Editing an antibody Fv against a Verrucomicrobiota toxin

The target is a toxin from Verrucomicrobiota, possibly a single domain of it, and its residues carry no prefix: MARVVYSNAAKTDLVEIWDYISADSQRQADRLLEKFRAKLEHLAKWNTLGRPRPEFGKDCRSYPFGKYCFFFRPVDDGIEVIRVIHSARDLDQIDFPE

The starting Fv has heavy (H:) and light (L:) chains, each numbered sequentially: VH: QVQLVQSGAEVKKPGASVKVSCKASGYTSTYYLVNWVRQAPGQGLEWIGVILTVLDITWLDQKFKDRVTITVDKSTSTAYMELSSLRSEDTAVYYCARKSPSNYYFLYWGQGTLVTVSS VL: EIVLTQSPATLSLSPGERATLSCRASESLEDDGDTYLNWFQQKPGQPPKLLIHAASNLASGVPSRFSGSGSGTDFTLTISSLEPEDFAVYFCQQSNILPYTFGGGTKVEIK

Folding the sequences together gives this model.
Amino acid sequence: MARVVYSNAAKTDLVEIWDYISADSQRQADRLLEKFRAKLEHLAKWNTLGRPRPEFGKDCRSYPFGKYCFFFRPVDDGIEVIRVIHSARDLDQIDFPE
Amino acid sequence: QVQLVQSGAEVKKPGASVKVSCKASGYTSTYYLVNWVRQAPGQGLEWIGVILTVLDITWLDQKFKDRVTITVDKSTSTAYMELSSLRSEDTAVYYCARKSPSNYYFLYWGQGTLVTVSS
Amino acid sequence: EIVLTQSPATLSLSPGERATLSCRASESLEDDGDTYLNWFQQKPGQPPKLLIHAASNLASGVPSRFSGSGSGTDFTLTISSLEPEDFAVYFCQQSNILPYTFGGGTKVEIK
Repeated sequence: MARVVYSNAAKTDLVEIWDYISADSQRQADRLLEKFRAKLEHLAKWNTLGRPRPEFGKDCRSYPFGKYCFFFRPVDDGIEVIRVIHSARDLDQIDFPE
Repeated sequence: QVQLVQSGAEVKKPGASVKVSCKASGYTSTYYLVNWVRQAPGQGLEWIGVILTVLDITWLDQKFKDRVTITVDKSTSTAYMELSSLRSEDTAVYYCARKSPSNYYFLYWGQGTLVTVSS
Repeated sequence: EIVLTQSPATLSLSPGERATLSCRASESLEDDGDTYLNWFQQKPGQPPKLLIHAASNLASGVPSRFSGSGSGTDFTLTISSLEPEDFAVYFCQQSNILPYTFGGGTKVEIK
């Protein structure tokens, strides 16, 4: 079974995204993160999807999803999610952990 | 409207485990973002970790990562924090907490669960 | 991890006096135009109660004698004229970066 693991930075990103959206609607925050989960599970299954982003780390790939972008790398049997970033943010200002 | 109700006080021996429950009433979502915080007698507050249930992820403070498991039973809308390999310094009141709609601060707190670890 | 240092540890005052409590963060609590510093009051046997969020915004139902100020790494909670119910422990807390952290507290006690 393909697995999705999260870096500490990605976990922080996701908690903050849920917190931000839930200020307006907890149901909308839950629904968005359910869609994130489904897409990330798909990417874990097909872990060569997305655009290569070697400037952000070895084997890093990006995949846009709505107003967000997933940054991840393939691992044994799945992916490691590195960051989840709002598309309006300046990527040059964002730290990508190794 | 949101109330967090925790399980009752526990007395444990060193080396045992304790599992504290936290149930939200009035909360309609099947998904939680629940924080856990503890306070030793006469001491300050110490954040333990958070669970984001929709993605089945937990973020644990480094000092707890090997001894704490945070889970949710979705069928009962109940969060759990389990602390293993208990020591006397783990004697504390354990709180579950949830942020307000603005999500910048902890507005909703459980009543606290006293865990006493004594030989 | 962001360390919050509160001073003084104990503040011995009489009712009617002004209390000034300090919280210093090891790194900035500003992000994207928001300030992630909160103040809590705690009385014995009770969970913490929110007083101030975003450094300066009074929480609902909190008396106007409480005020917060500061930015970056230096923050202050002020109680303009102490009432008997204000003798308690006060904590600052940051919610900018996981793990979230609390200051060690300032006990405001009767002189």

All structures and effects on binding described here are computed predictions, not measurements.

Q: H:Y27, in CDR-H1, only grazes the target's Q26. Is the H:Y27I mutant predicted to hold the target more tightly than its parent, the starting design?

A: Seemingly not; its grip stays similar, and the edit is dropped. Isoleucine makes no lasting contact, which suggests that the tyrosine's light touch contributes little.

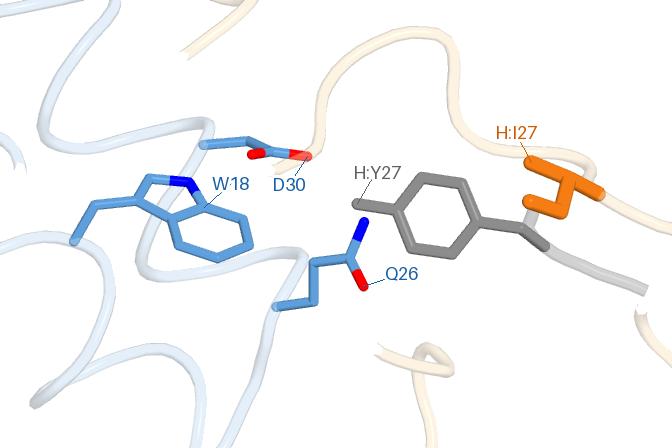
H:Y27I is shown near W18, Q26 and D30, with the old side chain gray, the new one orange and target residues blue. Here and below, any dashes link polar atoms that lie close in one sampled model; some don't hold up in repeat predictions, and the text doesn't count them.

Q: Does H:Y27K, replacing the same tyrosine beside Q26, give better predicted affinity than the parent has?

A: No, about equal affinity, so the parent stays. Lysine finds no stable partner, although H:Y104 now rests against Y20 and A23. With aromatic, aliphatic and charged side chains faring alike, H:27 appears peripheral.

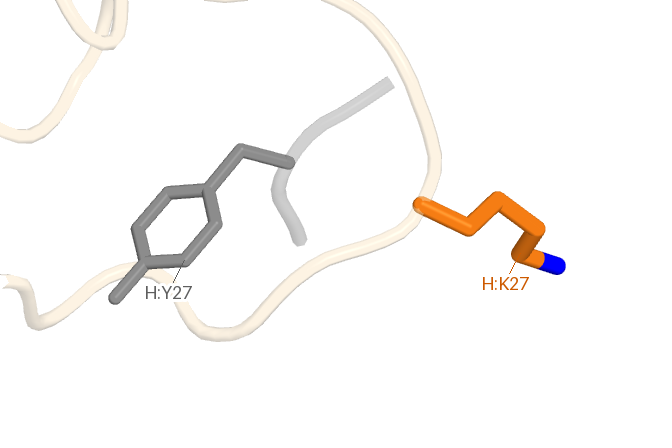
H:Y27K is shown with the old binder overlaid on the new pose and no target residue near enough to draw.

Q: H:Y31 in CDR-H1 lies against D30 and E34, hydrogen bonding to the latter, and H:L33 covers V15 and W18. In CDR-H2, H:L52 also covers V15 and W18, while H:L55 meets L14, L33 and R37. Are H:Y31L, H:L33I, H:L52Y and H:L55I together likely to strengthen binding?

A: No, they probably weaken it greatly, and all are discarded. The mutant cannot be placed reliably on the target, so its contacts are unknown. Reshaping so much of a hydrophobic patch may spoil the fit, but no single edit can be blamed.

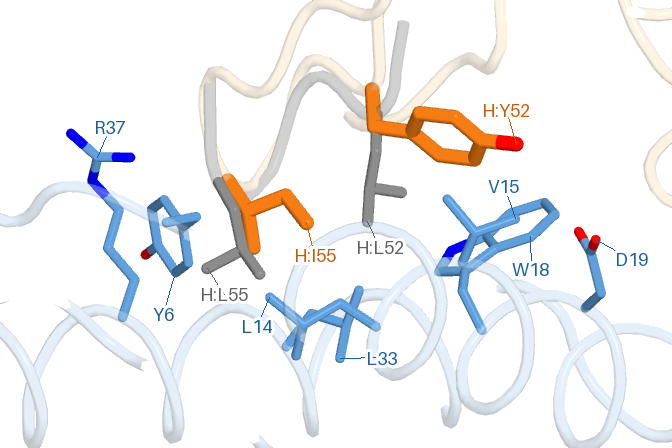
H:L55I and H:L52Y are shown with target residues including L14, V15, W18, L33 and R37.

Q: H:S102, in CDR-H3, has no consistent contact with the target. Give a verdict on H:S102T: tighter, looser or the same predicted binding?

A: The same, or nearly, and serine stays. Threonine does not engage the target either, so its extra methyl group presumably has nothing to act on.

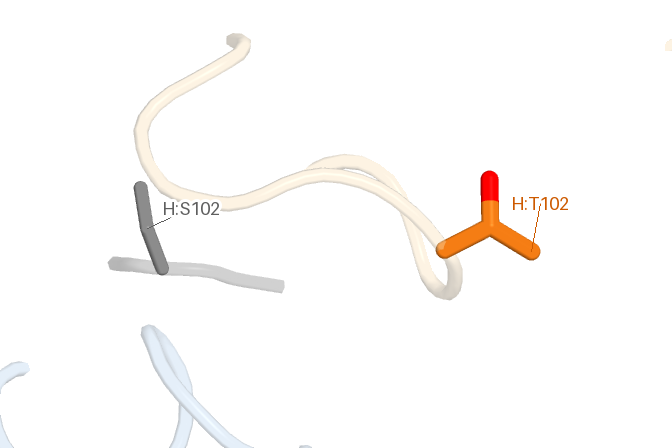
H:S102T is shown with the old binder superimposed on the new pose and no target residue in drawing range.

Q: L:Y100, in CDR-L3, just brushes V15. Is the L:Y100R mutant expected to hold the target more tightly?

A: Seemingly yes, by a large margin, and it becomes the parent. Arginine forms salt bridges with E16 and D19, acidic neighbors on one face of a helix. Its long, positive side chain probably exploits charges that tyrosine leaves unused. The gain comes even though H:Y31 loses its packing against D30 and its hydrogen bond to E34.

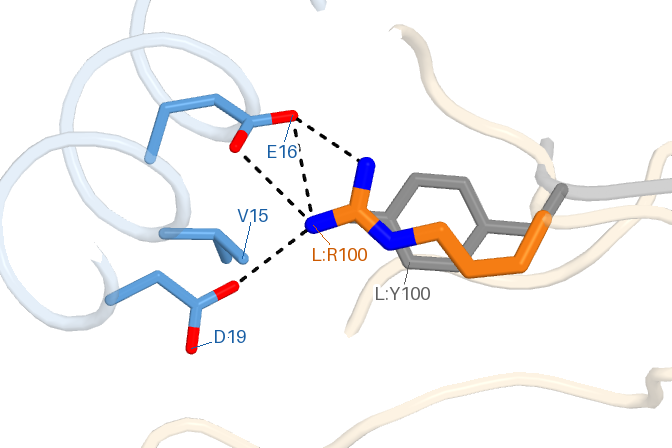
L:Y100R is shown with V15, E16 and D19.

Q: H:S29 in CDR-H1 lightly touches Q26 and D30. H:V54 in CDR-H2 sits against L33 and E34, with a backbone hydrogen bond to R37. H:N103 in CDR-H3 rests on A23, and L:N96 in CDR-L3 grazes E16. Do H:S29E, H:V54I, H:N103T and L:N96K give better predicted affinity than the parent has?

A: Yes, better affinity, and all four pass into the new parent. H:E29 settles against Q26, and H:I54 keeps valine's contacts while extending to D30. H:T103 and L:K96 only skim A23 and E16 respectively, and H:Y105 loses contact with D19. Fuller packing at H:29 and H:54 is a plausible cause, but the edits are not tested separately.

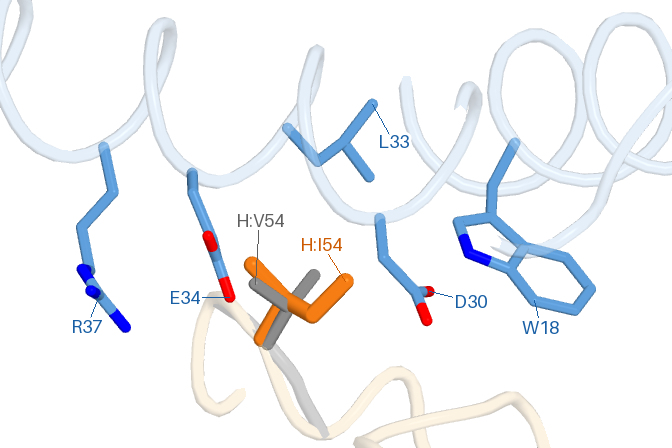
H:V54I is shown with W18, D30, L33, E34 and R37.

Q: H:L55 nestles among L14, L33 and R37. Is H:L55M likely to strengthen binding?

A: No, it probably weakens it, so leucine stays. Methionine keeps those neighbors and reaches Y6, and H:K74 is no longer close to the similarly charged R37. These contacts do not explain the loss. Perhaps leucine's branched, less flexible shape fits this hollow better.

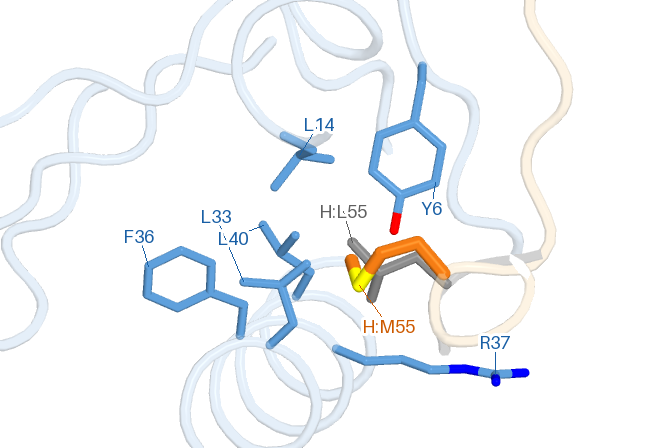
H:L55M is shown with Y6, L14, L33, F36, R37 and L40.

Q: H:Y32 in CDR-H1 skims W18, H:L33 presses against it, H:L55 meets L14, L33 and R37, and L:R100 pairs with E16 and D19. What is the verdict on H:Y32W, H:L33F, H:L55N and L:R100K: tighter, looser or the same predicted binding?

A: Much looser, and the parent stays. No trustworthy model of the complex emerges. Larger rings might crowd W18, asparagine is polar for a hydrophobic site, and lysine has less reach than arginine, but these possibilities cannot be told apart.

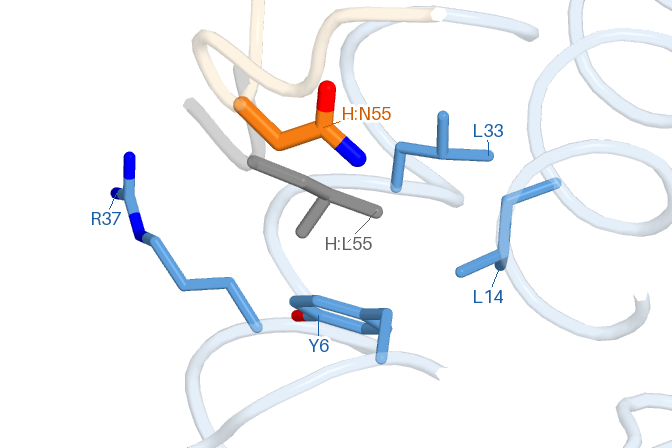
H:L55N is shown with Y6, L14, L33 and R37, the mutant overlaid on the parent's pose.

Q: H:Y104, in CDR-H3, lies against Y20 and A23. Does the H:Y104R mutant hold on more tightly in the prediction?

A: Seemingly not; its grip stays similar, and the edit is set aside. Arginine forms salt bridges with E16 and D19 and keeps touching A23, but gives up Y20. Since L:R100 already pairs with those acids, more positive charge may only offset the lost aromatic packing.

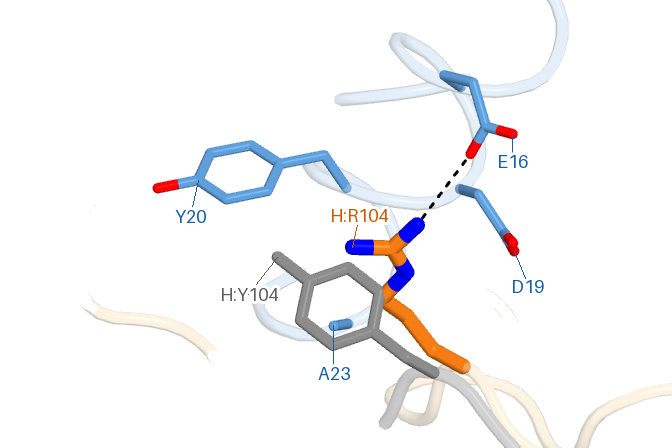
H:Y104R is shown with E16, D19, Y20 and A23.

Q: In the current parent, H:S102 brushes S22 and A23. Does H:S102T improve the predicted affinity in this setting?

A: No, about equal affinity again, so serine remains. Threonine keeps no regular contact, while H:Y104 gains one with S25 and H:K99 loses its packing against D19. Exchanging one small hydroxyl side chain for another seems to matter little here.

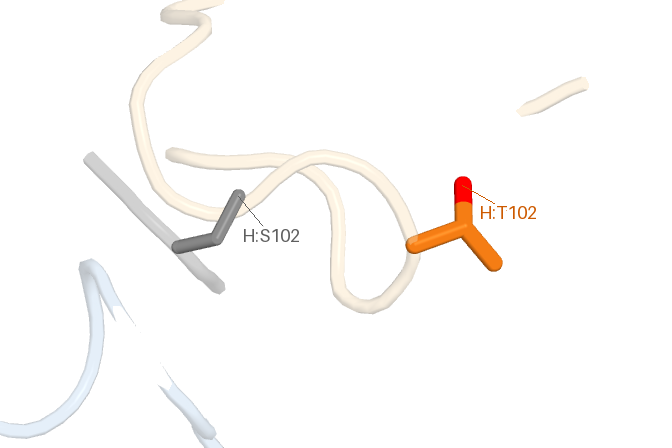
H:S102T is shown with the parent laid over the new pose and no target residue close enough to appear.

Q: H:E29 rests on Q26, and H:Y31 lightly touches Q26, D30, E34 and R37. H:L55 meets L14, L33 and R37, and H:Y104 lies against Y20 and A23. Are H:E29R, H:Y31V, H:L55Y and H:Y104R likely to strengthen binding?

A: No, they probably weaken it greatly, and none is kept. H:R29 forms a salt bridge with D30 but sits against the positive R27. H:V31 falls out of contact, and H:R104 touches D19. H:Y55 adds Y6 and hydrogen bonds to the backbone of L33 and R37, yet H:L52 loses V15 and H:I54 loses D30. Charge repulsion or a bulky ring displacing CDR-H2 could be responsible, though neither is isolated.

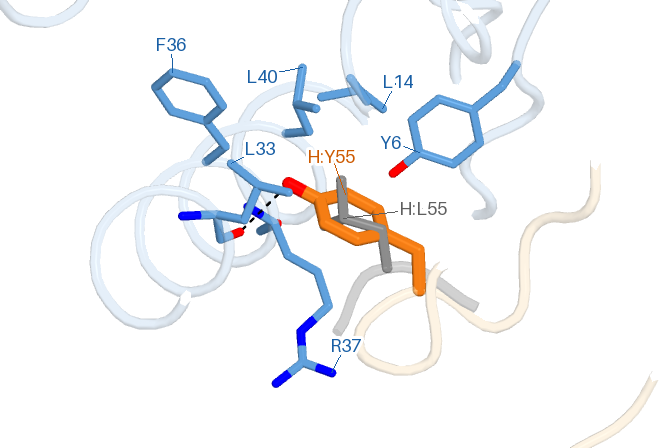
H:L55Y is shown with Y6, L14, L33, F36, R37 and L40.

Q: H:S102 still lies at the edge of S22 and A23. Give a verdict on H:S102V: is predicted binding tighter, looser or the same?

A: Looser, so serine stays. Valine has no persistent contact, and nearby H:P101 now meets Q26. The contacts offer little explanation, but because similarly shaped threonine is tolerated, this position may prefer a polar group.

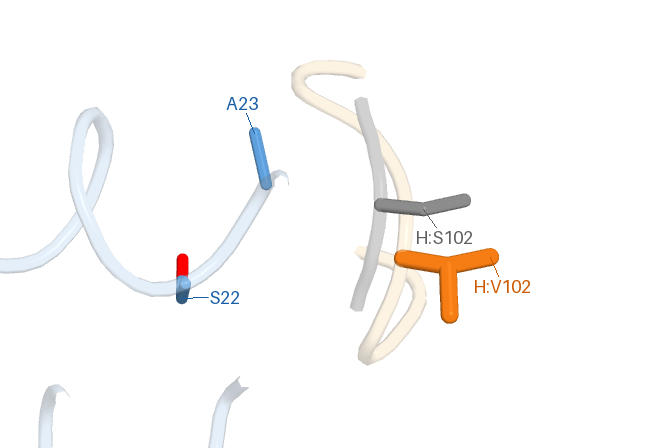
H:S102V is shown with S22 and A23.

Q: H:L33 leans on W18, and H:L55 meets L14, L33 and R37. H:W59 lies along K11 and hydrogen bonds to T12, while L:R100 pairs with E16 and D19. Is a mutant with H:L33M, H:L55R, H:W59N and L:R100Y predicted to hold on more tightly?

A: Seemingly not; its grip loosens sharply, and it is rejected. Its position on the target is too uncertain to read contacts from. Restoring L:Y100 undoes an earlier large gain and probably contributes. Placing arginine near R37 and removing tryptophan's broad ring may also hurt.

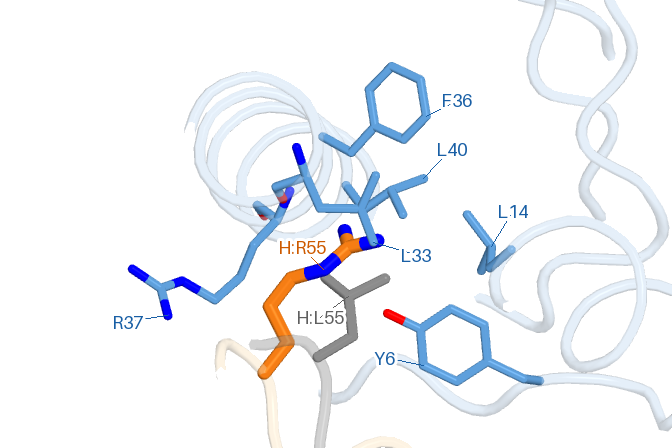
H:L55R is shown on the parent's pose with Y6, L14, L33, F36, R37 and L40.

Q: H:E29 contacts Q26, H:Y31 skims Q26, D30, E34 and R37, H:L55 sits among L14, L33 and R37, and L:R100 bridges E16 and D19. Do H:E29Q, H:Y31H, H:L55I and L:R100M give better predicted affinity than the parent has?

A: No, far poorer affinity, and the parent stays. H:Q29 and the backbone of H:H31 hydrogen bond to Q26, but H:I55 loses L33, and uncharged L:M100 no longer engages the target. H:K99 also loses a hydrogen bond to S22. The missing salt bridges are a likely contributor, although the blame may be shared.

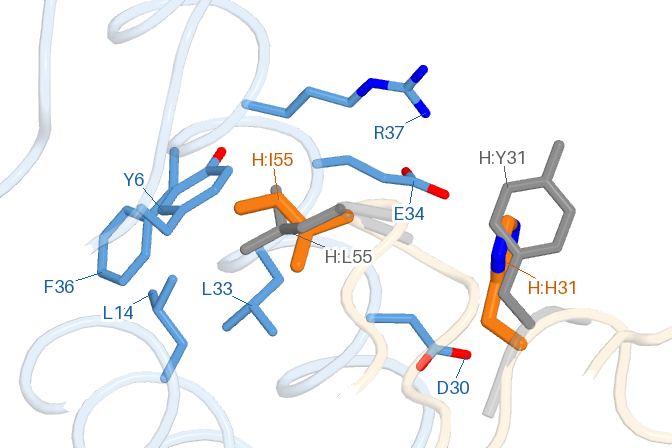
H:L55I and H:Y31H are shown with target residues including L14, D30, L33, E34 and R37.

Q: H:L52 covers V15 and W18. Is H:L52E likely to strengthen binding?

A: No, it probably weakens it greatly, so leucine is retained. Glutamate leaves both residues and touches L33 instead, while H:V50 picks up V15 and H:K99 loses its packing against D19. This lone edit suggests that the patch needs a nonpolar partner, since a carboxylate is costly to bury without a countercharge.

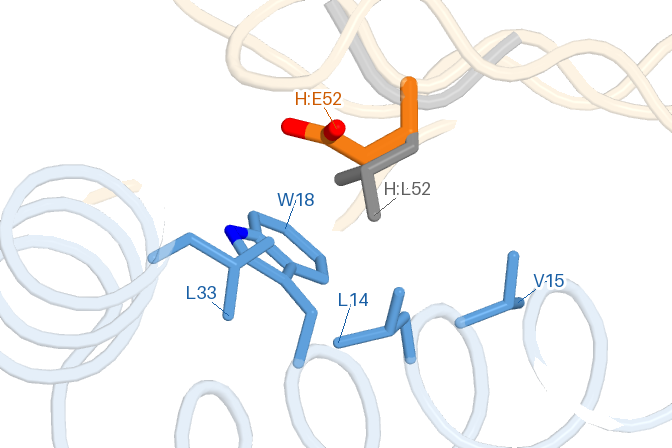
H:L52E is shown with L14, V15, W18 and L33.

Q: H:L33 leans on W18, H:S102 brushes S22 and A23, H:Y104 lies against Y20 and A23, and L:I97 in CDR-L3 grazes E16. What is the verdict on H:L33T, H:S102N, H:Y104R and L:I97K: tighter, looser or the same predicted binding?

A: Tighter, and all four are carried forward. H:T33 keeps the W18 contact. H:N102 makes a backbone-to-backbone hydrogen bond with S22 and also bonds to the backbone of Q26. H:R104 and L:K97 only skim A23 and E16 respectively. H:K99 gains a hydrogen bond to Q26 but loses its packing against D19, H:T58 loses its backbone bond to K11, and H:E29 comes near the similarly charged D30. The bonds around H:N102 may explain the gain, but only H:Y104R has been tried alone, with little effect.

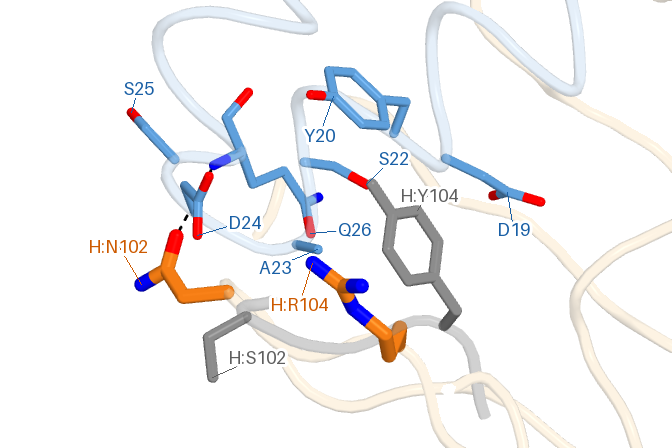
H:S102N and H:Y104R are shown with D19, Y20, S22, A23, D24, S25 and Q26.

This last mutant is the best design, with a confidently modeled interface and far better predicted binding than the start. It carries H:S29E, H:L33T, H:V54I, H:S102N, H:N103T, H:Y104R, L:N96K, L:I97K and L:Y100R.

Its sequence is: VH: QVQLVQSGAEVKKPGASVKVSCKASGYTETYYTVNWVRQAPGQGLEWIGVILTILDITWLDQKFKDRVTITVDKSTSTAYMELSSLRSEDTAVYYCARKSPNTRYFLYWGQGTLVTVSS VL: EIVLTQSPATLSLSPGERATLSCRASESLEDDGDTYLNWFQQKPGQPPKLLIHAASNLASGVPSRFSGSGSGTDFTLTISSLEPEDFAVYFCQQSKKLPRTFGGGTKVEIK

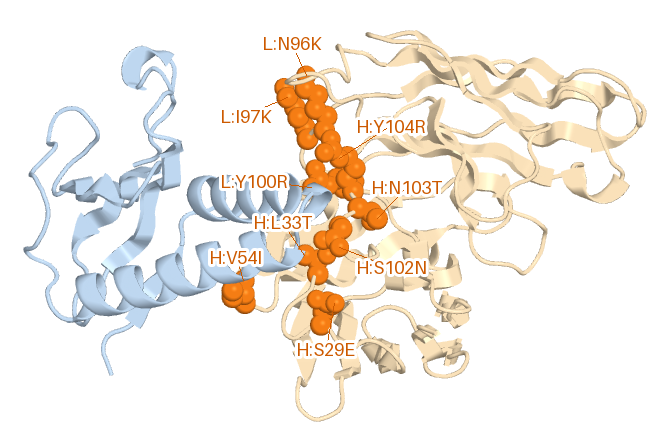
The whole final complex is shown with the target pale blue, the binder pale orange and side chains that differ from the start as orange spheres.

The predictions favor nonpolar cover for the target's helical face, supplied largely by CDR-H2. H:L52 covers V15 and W18, H:I54 meets D30, L33 and E34, H:L55 fits among L14, L33 and R37, and H:I57 meets Y6, K11 and L14. Around them, H:T33 touches W18, L:L98 rests on T12 and V15, and the aromatic H:W59 and H:Y31 combine packing with hydrogen bonds, to T12 and to E34 and R37 respectively.

They also favor arginine at L:100, the clearest single gain, which pairs with D19 in the final model. H:102 appears to suit a polar side chain, with asparagine bonding to the target's backbone in the best design. H:27 tolerates varied residues, and arginine at H:104 adds little alone.

The changes to avoid are acidic charge at H:52, valine at H:102 and replacement of H:L55 or L:R100. Every mutant lacking either of those two residues has weaker predicted binding than its parent, although only H:L55M tests such a loss in isolation.